Fitting an antibody to an acidic face of NusB

How do you grip a surface crowded with carboxylates? This site on the bacterial transcription antitermination protein NusB, from Pseudomonadota, is mostly helical and mixes acidic side chains with arginines, tyrosines and small nonpolar patches. Covering charged groups strips away their water, a cost that a binder must repay.

The target sequence: MANRHQARESVLETLYAWSSAQQDSGMIPELLASRLQHEERADQDESYLREAVYGITDHTDALDELIKTAVRGRSLRSVAQIEINVIRLAVWEMQNRLEIPYRVIINEALELTRDYAGEPPRGFINGVLDNLAKQLRPAEMKDKK

The starting antibody Fv: VH: QVQLQESGPGLVKPSETLSLTCTVSGFLISGDPWHWVRQAPGKGLEWLGVISLNGNTDYNTPFTSRLTISVDTSKNQFSLKLSSVTAADTAVYYCARGKVSFPDHWGQGTLVTVSS VL: EIVLTQSPDFQSVTPKEKVTITCRASQSVNNYLHWYQQKPDQSPKLLIKHAYTLESGIPSRFSGSGSGTDFTLTINSLEAEDAATYYCQQGDSSPWTFGQGTKLEIK

The predicted pose of the binder on its target:
Amino acid sequence: MANRHQARESVLETLYAWSSAQQDSGMIPELLASRLQHEERADQDESYLREAVYGITDHTDALDELIKTAVRGRSLRSVAQIEINVIRLAVWEMQNRLEIPYRVIINEALELTRDYAGEPPRGFINGVLDNLAKQLRPAEMKDKK
Amino acid sequence: QVQLQESGPGLVKPSETLSLTCTVSGFLISGDPWHWVRQAPGKGLEWLGVISLNGNTDYNTPFTSRLTISVDTSKNQFSLKLSSVTAADTAVYYCARGKVSFPDHWGQGTLVTVSS
Amino acid sequence: EIVLTQSPDFQSVTPKEKVTITCRASQSVNNYLHWYQQKPDQSPKLLIKHAYTLESGIPSRFSGSGSGTDFTLTINSLEAEDAATYYCQQGDSSPWTFGQGTKLEIK
């Protein structure tokens, strides 16, 4: 059974390291190989990990333009690297993994935030992603009521 | 493979500052939340604090005025300073990595004795 | 602060038997309850996270169950190397807290 949550953890860790390396995409094969070889994540969804890492890093500018629409009164530069990369992953899933309900995407993003950044930024992340879900999943949003 | 090694003085005098360092190999320290946990001889585990990837620290309530956790990414080390120690601070001190809310990999621990 | 109370404090058991250790939280911790094993003179080792998720490399004879306030660690066929002290830990509300421990000995 492929573990999607573990794969999301590996995606986030790869994106964080990539961001810390000045977004040098030449580093991605090495960073990705490190996460694919993670001894405690042997059951992770490896095809998801590869797809998400390249899908996000190849389209970061477009993802960031979407994120800017939901981050009122703040520069994206003021958002911690770990937080912006959680948002990037969630937005990429909303656009590219239509089989994953938006509520699951948001819940997983909030758990990643809790695990890597702690409780304080969760309200911010939730507000941003709820706003973006209204833009990216409008049919699904109307069913929540 | 993550390797965690605590180091520091084994004996500290009362009222002085306990200072410990954890050296990490196998992972960059900036990639994980890091914890300090202690265990008094013959007693249970007591969480001291964590530093998260956004730089925030969270300290257990009795320690908020005495504890400092910090990171030196250039040396791949993180450290603990506990000021104004008493005999009650005698314990094995563990560094650990993990998620903000739970450690998953622990160092071997180092005994610190607070005695005159 | 959330208090975790384990039962029993001590248990002497025969190899191959089923062992059950409980952890009760003073308020709901949802599924943010984790279990650790500490063998004599060793550091703690994570066994189970989020109430029931077995950590990689941990034998399948270990399992966890429960949610909210009542949690159980089960060892389905005790092995000699399982002699250790077991701790629960909650990660729902800071400060993170541990139970007092359950020491398990082999008869």

Every structure here, and every gain, loss or tie, is computed rather than measured. Antibody residues carry H: or L: for the heavy or light chain, numbered sequentially along each, and unprefixed residues belong to NusB. Each mutant is compared with the parent, the best design so far.

Problem: What does H:D32Y do?

Solution: It is predicted to strengthen binding greatly, and this mutant becomes the parent. In the first heavy-chain loop, H:Asp32 holds a negative charge beside Glu13. Tyrosine instead rests against Glu13 and hydrogen bonds to it and Arg41. Trading repulsion for attraction probably outweighs a lost bond between H:Asn54 and the Ala117 backbone.

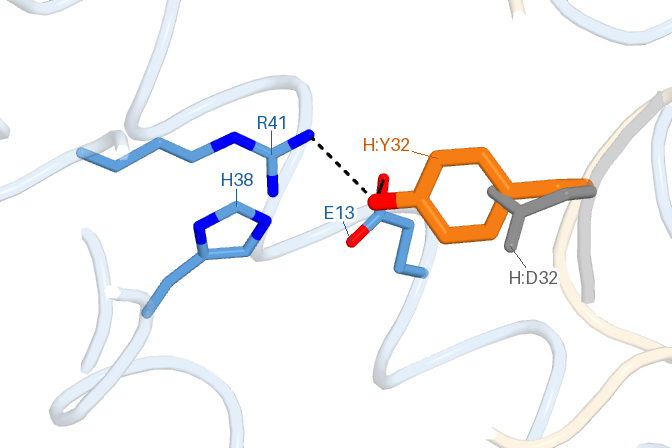
H:D32Y, with the old side chain in gray, the new in orange, and target residues Glu13, His38 and Arg41 in blue. These views use one predicted model apiece and draw its polar contacts as dashes; only those that persist from model to model count as bonds in the text.

Problem: How does H:K99G fare?

Solution: Predicted binding weakens sharply. H:Lys99, in the third heavy-chain loop, lies near the like charge of Arg41 but forms a salt bridge with Glu9, leans on Asp115 and hydrogen bonds to Tyr116. Glycine has no side chain to do this, a likely cause, though the mutant cannot be placed reliably on NusB.

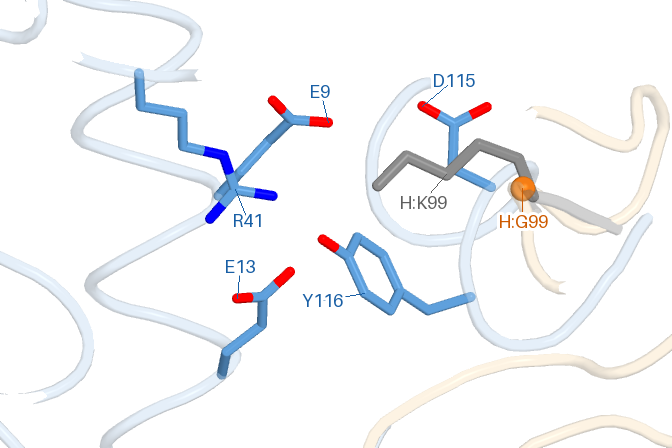
H:K99G overlaid on the parent's pose, with Glu9, Asp115 and Tyr116.

Problem: What follows from H:G31L/H:W34L?

Solution: The pair is predicted to strengthen binding and is carried forward. H:Gly31 only grazes Tyr16 and Tyr116, whereas leucine settles against Glu13 and Tyr16. Neighbouring H:Tyr32 switches a hydrogen bond from Glu13 to Arg35. Added packing is a plausible cause, but position H:34 could contribute despite making no lasting target contact.

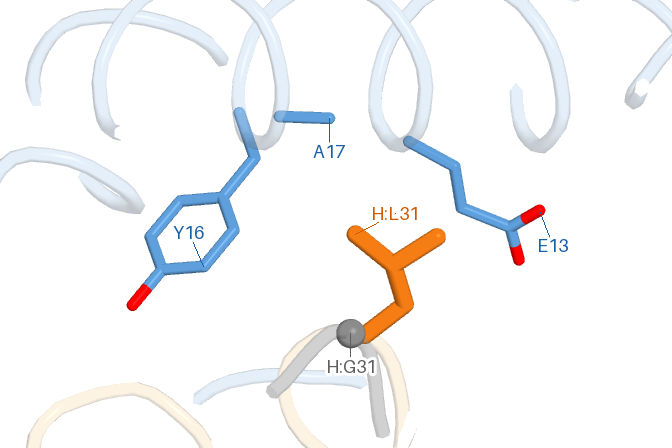
H:G31L with Glu13, Tyr16 and Ala17.

Problem: What about H:N54F/L:S56H?

Solution: Binding is expected to weaken greatly. In the second heavy-chain loop, phenylalanine exchanges asparagine's Ala117 contact for Tyr16, Ala80, Gln81 and Ile82, while H:Pro33, H:Ser52 and H:Leu53 lose contacts with Tyr116 or Ala117. Position L:56 touches Glu40 either way. The ring may dislodge its neighbours, although neither change is tested alone.

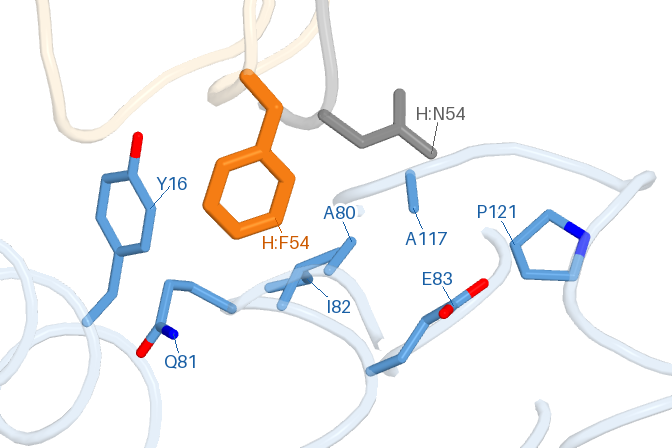
H:N54F with Tyr16, Ala80, Gln81, Ile82 and Ala117.

Problem: What is the effect of L:Y32R?

Solution: Predicted binding stays about level, and the parent is kept. In the first light-chain loop, L:Tyr32 hydrogen bonds to Glu111 and lies against it and Arg114. Arginine keeps only the Arg114 contact, pairing like charges, and the backbones of L:Gly91 and L:Asp92 lose their bonds to Arg114. The contacts do not explain why this is tolerated.

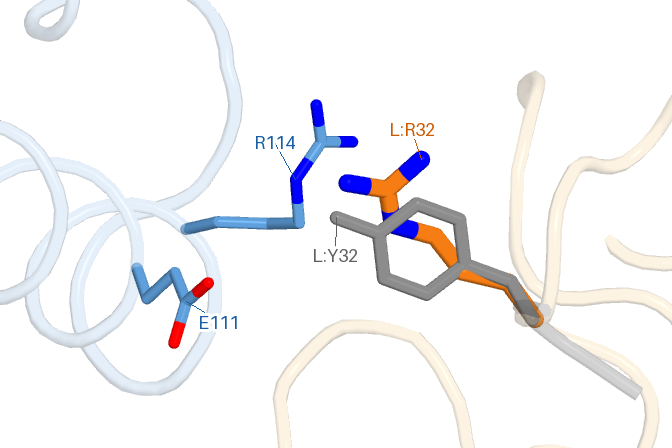
L:Y32R with Glu111 and Arg114.

Problem: How does H:S52N/L:Y32P compare?

Solution: It is predicted to weaken binding severely. Asparagine still touches Ala117 but lacks H:Ser52's hydrogen bond to that backbone, although H:Asn54 gains one to Glu83. Proline gives up tyrosine's contacts, and the light-chain backbone bonds to Arg114 disappear. L:Y32R tolerates losing those bonds, so suspicion falls on the missing serine or the rigid proline.

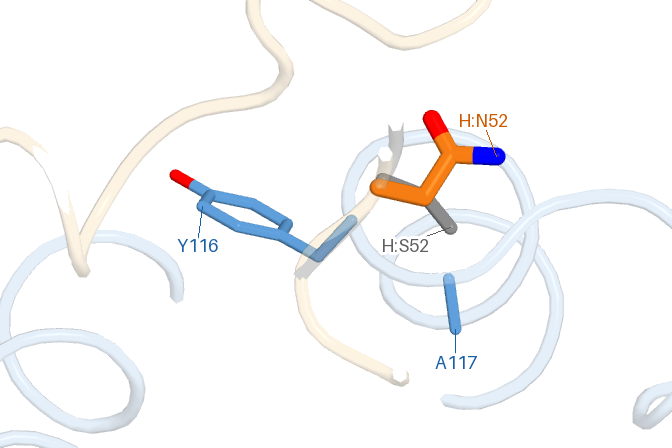
H:S52N with Tyr116 and Ala117.

Problem: What happens with H:R97G?

Solution: Modelled binding weakens. H:Arg97, at the base of the third heavy-chain loop, forms a salt bridge with Glu40 that glycine cannot. H:Tyr32 gains contacts with Glu13, while L:Tyr32 stops pressing on Glu111. The lost charge or a looser loop could be responsible.

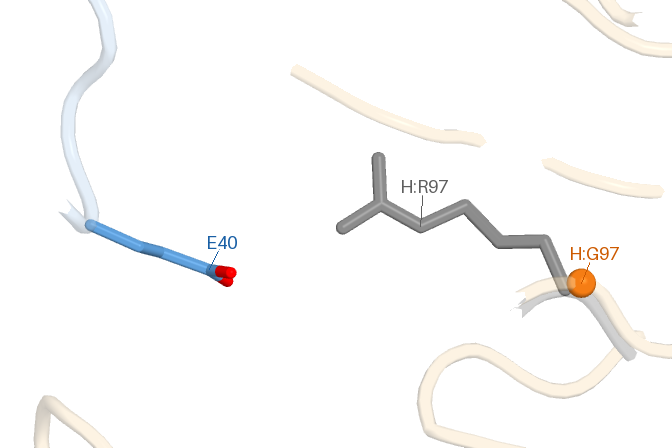
H:R97G with Glu40.

Problem: Where does H:S52L/L:Y32H lead?

Solution: These changes are predicted to weaken binding. Leucine lacks serine's hydroxyl and only brushes Ala117, while H:Pro33 and H:Leu53 lose their hold on Tyr116. Histidine retains tyrosine's contact with Arg114 but not Glu111. Disruption around Tyr116 and Ala117 seems important, though the two effects cannot be separated.

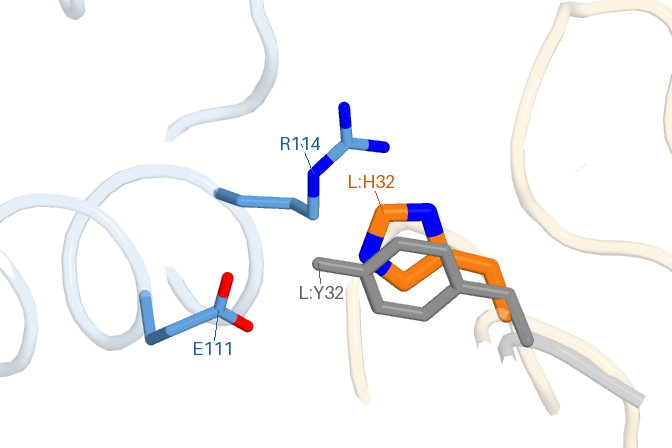
L:Y32H with Glu111 and Arg114.

Problem: What does H:L28S/L:D92N do?

Solution: Binding is predicted to strengthen, making this mutant the parent. Neither residue at H:28 keeps contact with NusB, and L:92, in the third light-chain loop, bonds to Arg114 through its backbone as before. Elsewhere, H:Asn54 gains a hydrogen bond to Glu83. Contacts at the changed positions leave the gain unexplained.

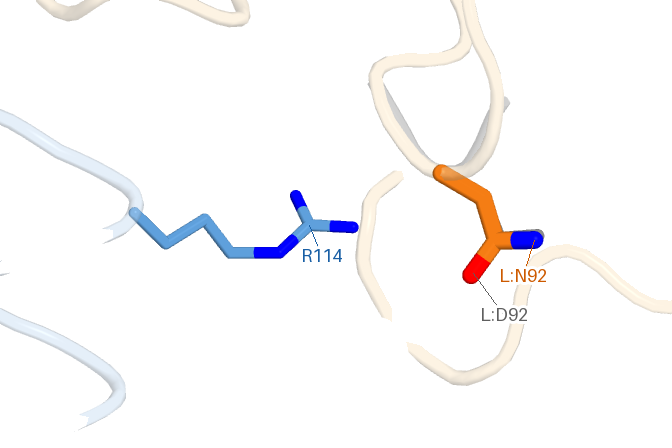
L:D92N with Arg114.

Problem: How does H:L31D/H:K99G fare?

Solution: Computed binding weakens greatly, and no trustworthy structure of the complex emerges. Aspartate brings an acid where leucine lay against Glu13, and glycine removes lysine's links to Glu9, Asp115 and Tyr116. Repulsion may contribute, but H:K99G alone already produces a large predicted loss.

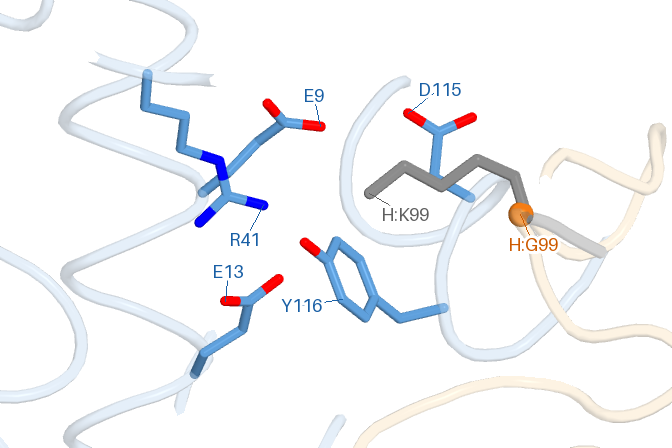
H:K99G overlaid on the parent's pose, with Glu9, Glu13 and Tyr116.

Problem: What comes of H:P33V/H:S52Y?

Solution: The mutant is predicted to weaken binding markedly. Valine preserves proline's contact with Tyr116. Tyrosine covers Ala117 and Gly118 without serine's bond to the Ala117 backbone, and H:Asn54 also lets go of Ala117. The larger side chain probably obstructs a close polar fit, although losing proline could matter too.

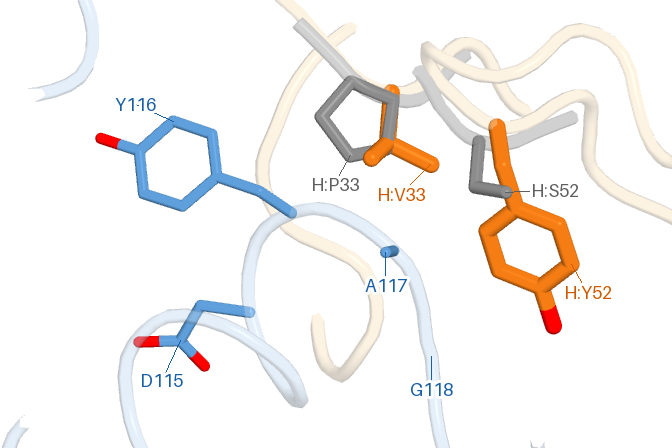
H:P33V/H:S52Y with Tyr116, Ala117 and Gly118.

Problem: What about H:N54T/H:R97K?

Solution: Little difference in binding is predicted, so the parent stays. Threonine remains loosely beside Glu83 and Ala117 without asparagine's hydrogen bonds, and H:Ser52 loses its Ala117 bond too. H:Arg97 only skims Glu40 in this parent, and lysine keeps the charge without a lasting contact. New contacts between H:Tyr32 and Glu13 may offset the losses.

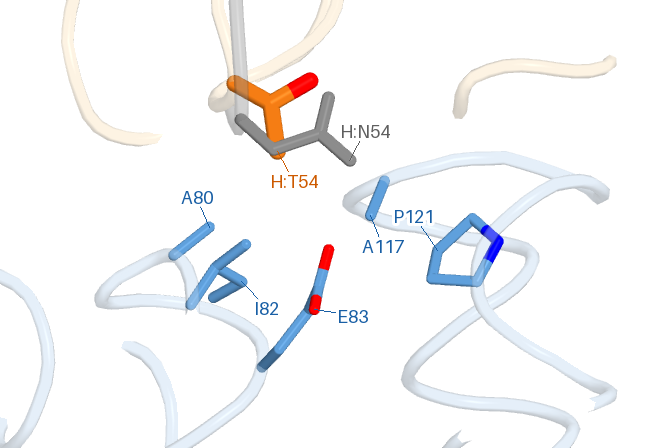
H:N54T with Ala80, Ile82, Glu83 and Ala117.

Problem: What is the effect of H:N56S/H:K99G?

Solution: Binding is expected to weaken steeply. H:Asn56 has no stable target contact to lose, whereas H:Lys99 engages Glu9, Asp115 and Tyr116. The mutant's placement is uncertain, as in the earlier glycine substitutions at H:99, and the missing lysine is probably explanation enough.

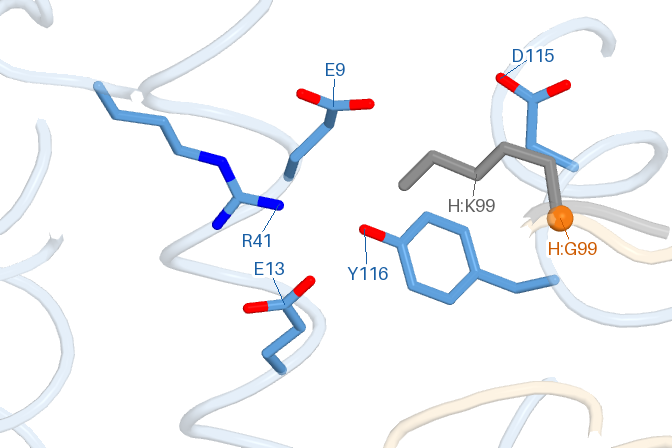
H:K99G with Glu9, Asp115 and Tyr116.

Problem: How does H:L31V/H:K99M compare?

Solution: It is predicted to weaken binding. Valine keeps leucine's Glu13 contact and adds Ala17. Methionine lies along Asp115 and Tyr116 without lysine's salt bridge or hydrogen bond, and the second heavy-chain loop loses bonds to Glu83 and Ala117. A long neutral chain seems only a partial substitute, though valine's share is unknown.

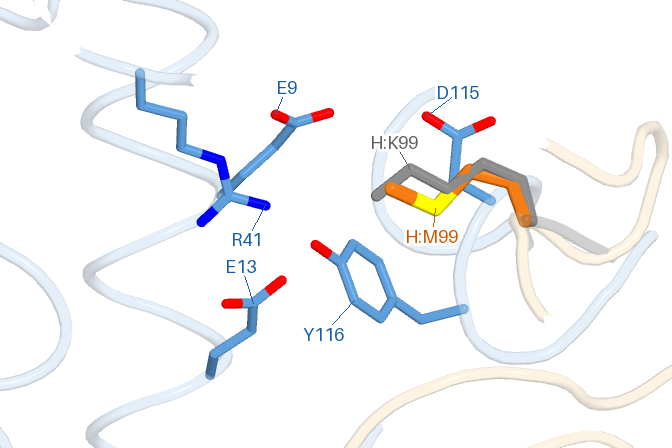
H:K99M with Glu9, Asp115 and Tyr116.

Problem: What happens with H:S30R/H:N54Y?

Solution: Modelled binding weakens greatly. Arginine, like serine, hardly reaches Tyr16, and it only grazes Ser20. Tyrosine contacts Ile82 and Ala117 but forfeits asparagine's bonds to Glu83 and Ala117. Since the threonine mutant tolerates that loss, bulk at H:54 is the likelier problem, with arginine not excluded.

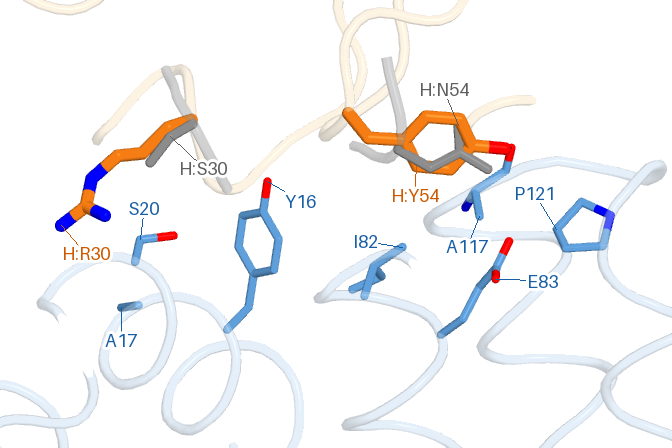
H:S30R/H:N54Y with Tyr16, Ser20, Ile82, Glu83 and Ala117.

Problem: What follows from H:K99S/L:G91S?

Solution: A large weakening of binding is predicted. H:Ser99 touches Asp115 but lacks lysine's links to Glu9 and Tyr116, and H:Asn54 loses its Ala117 bond. Position L:91 keeps its backbone bond to Arg114, which again points toward the missing lysine.

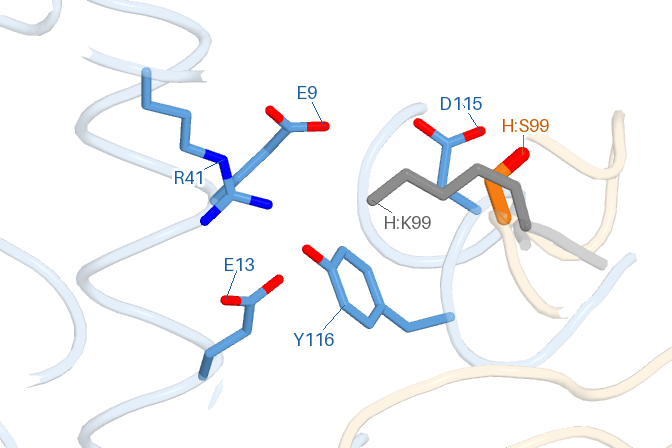
H:K99S with Glu9, Asp115 and Tyr116.

Problem: What does H:S30I/H:H105E do?

Solution: Predicted binding is essentially unchanged, and the parent remains. Isoleucine turns serine's glancing contact with Tyr16 into packing, while glutamate replaces histidine's hydrogen bond to Glu40 with a nearby like charge. The effects may cancel, or both may be small.

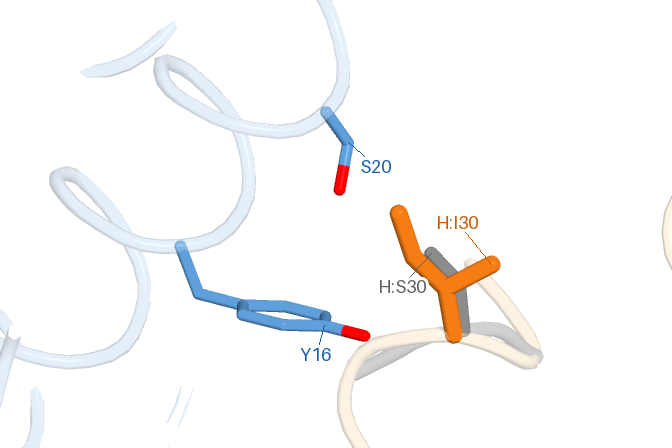
H:S30I with Tyr16 and Ser20.

The best design overall carries H:L28S/H:G31L/H:D32Y/H:W34L/L:D92N. Its interface is confidently modelled, and it is predicted to bind far more strongly than the start.

Its sequence: VH: QVQLQESGPGLVKPSETLSLTCTVSGFSISLYPLHWVRQAPGKGLEWLGVISLNGNTDYNTPFTSRLTISVDTSKNQFSLKLSSVTAADTAVYYCARGKVSFPDHWGQGTLVTVSS VL: EIVLTQSPDFQSVTPKEKVTITCRASQSVNNYLHWYQQKPDQSPKLLIKHAYTLESGIPSRFSGSGSGTDFTLTINSLEAEDAATYYCQQGNSSPWTFGQGTKLEIK

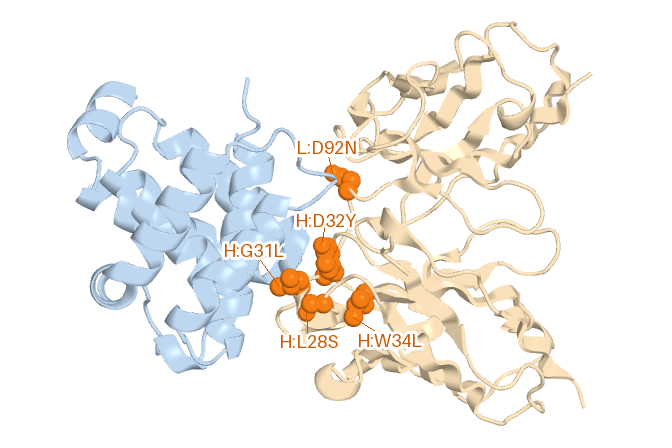
The final complex, with NusB in pale blue, the antibody in pale orange, and side chains that differ from the start as orange spheres.

The predictions most clearly favor lysine at H:99, reaching Glu9 and Tyr116, and tyrosine rather than aspartate at H:32, near Glu13. They also prefer arginine to glycine at H:97, where lysine appears acceptable. Paired changes suggest leucine at H:31, serine at H:52 and a compact polar residue at H:54.

Around these, H:Pro33, H:Leu53 and H:Val100 supply nonpolar packing along Asp115 to Gly118. L:Tyr32 and the backbones of L:91 and L:92 meet Arg114, with arginine tolerated at L:32. The predictions argue against shortening or neutralizing H:Lys99, placing an acid beside Glu13, and, more tentatively, crowding Ala117 with larger residues at H:52 or aromatic rings at H:54.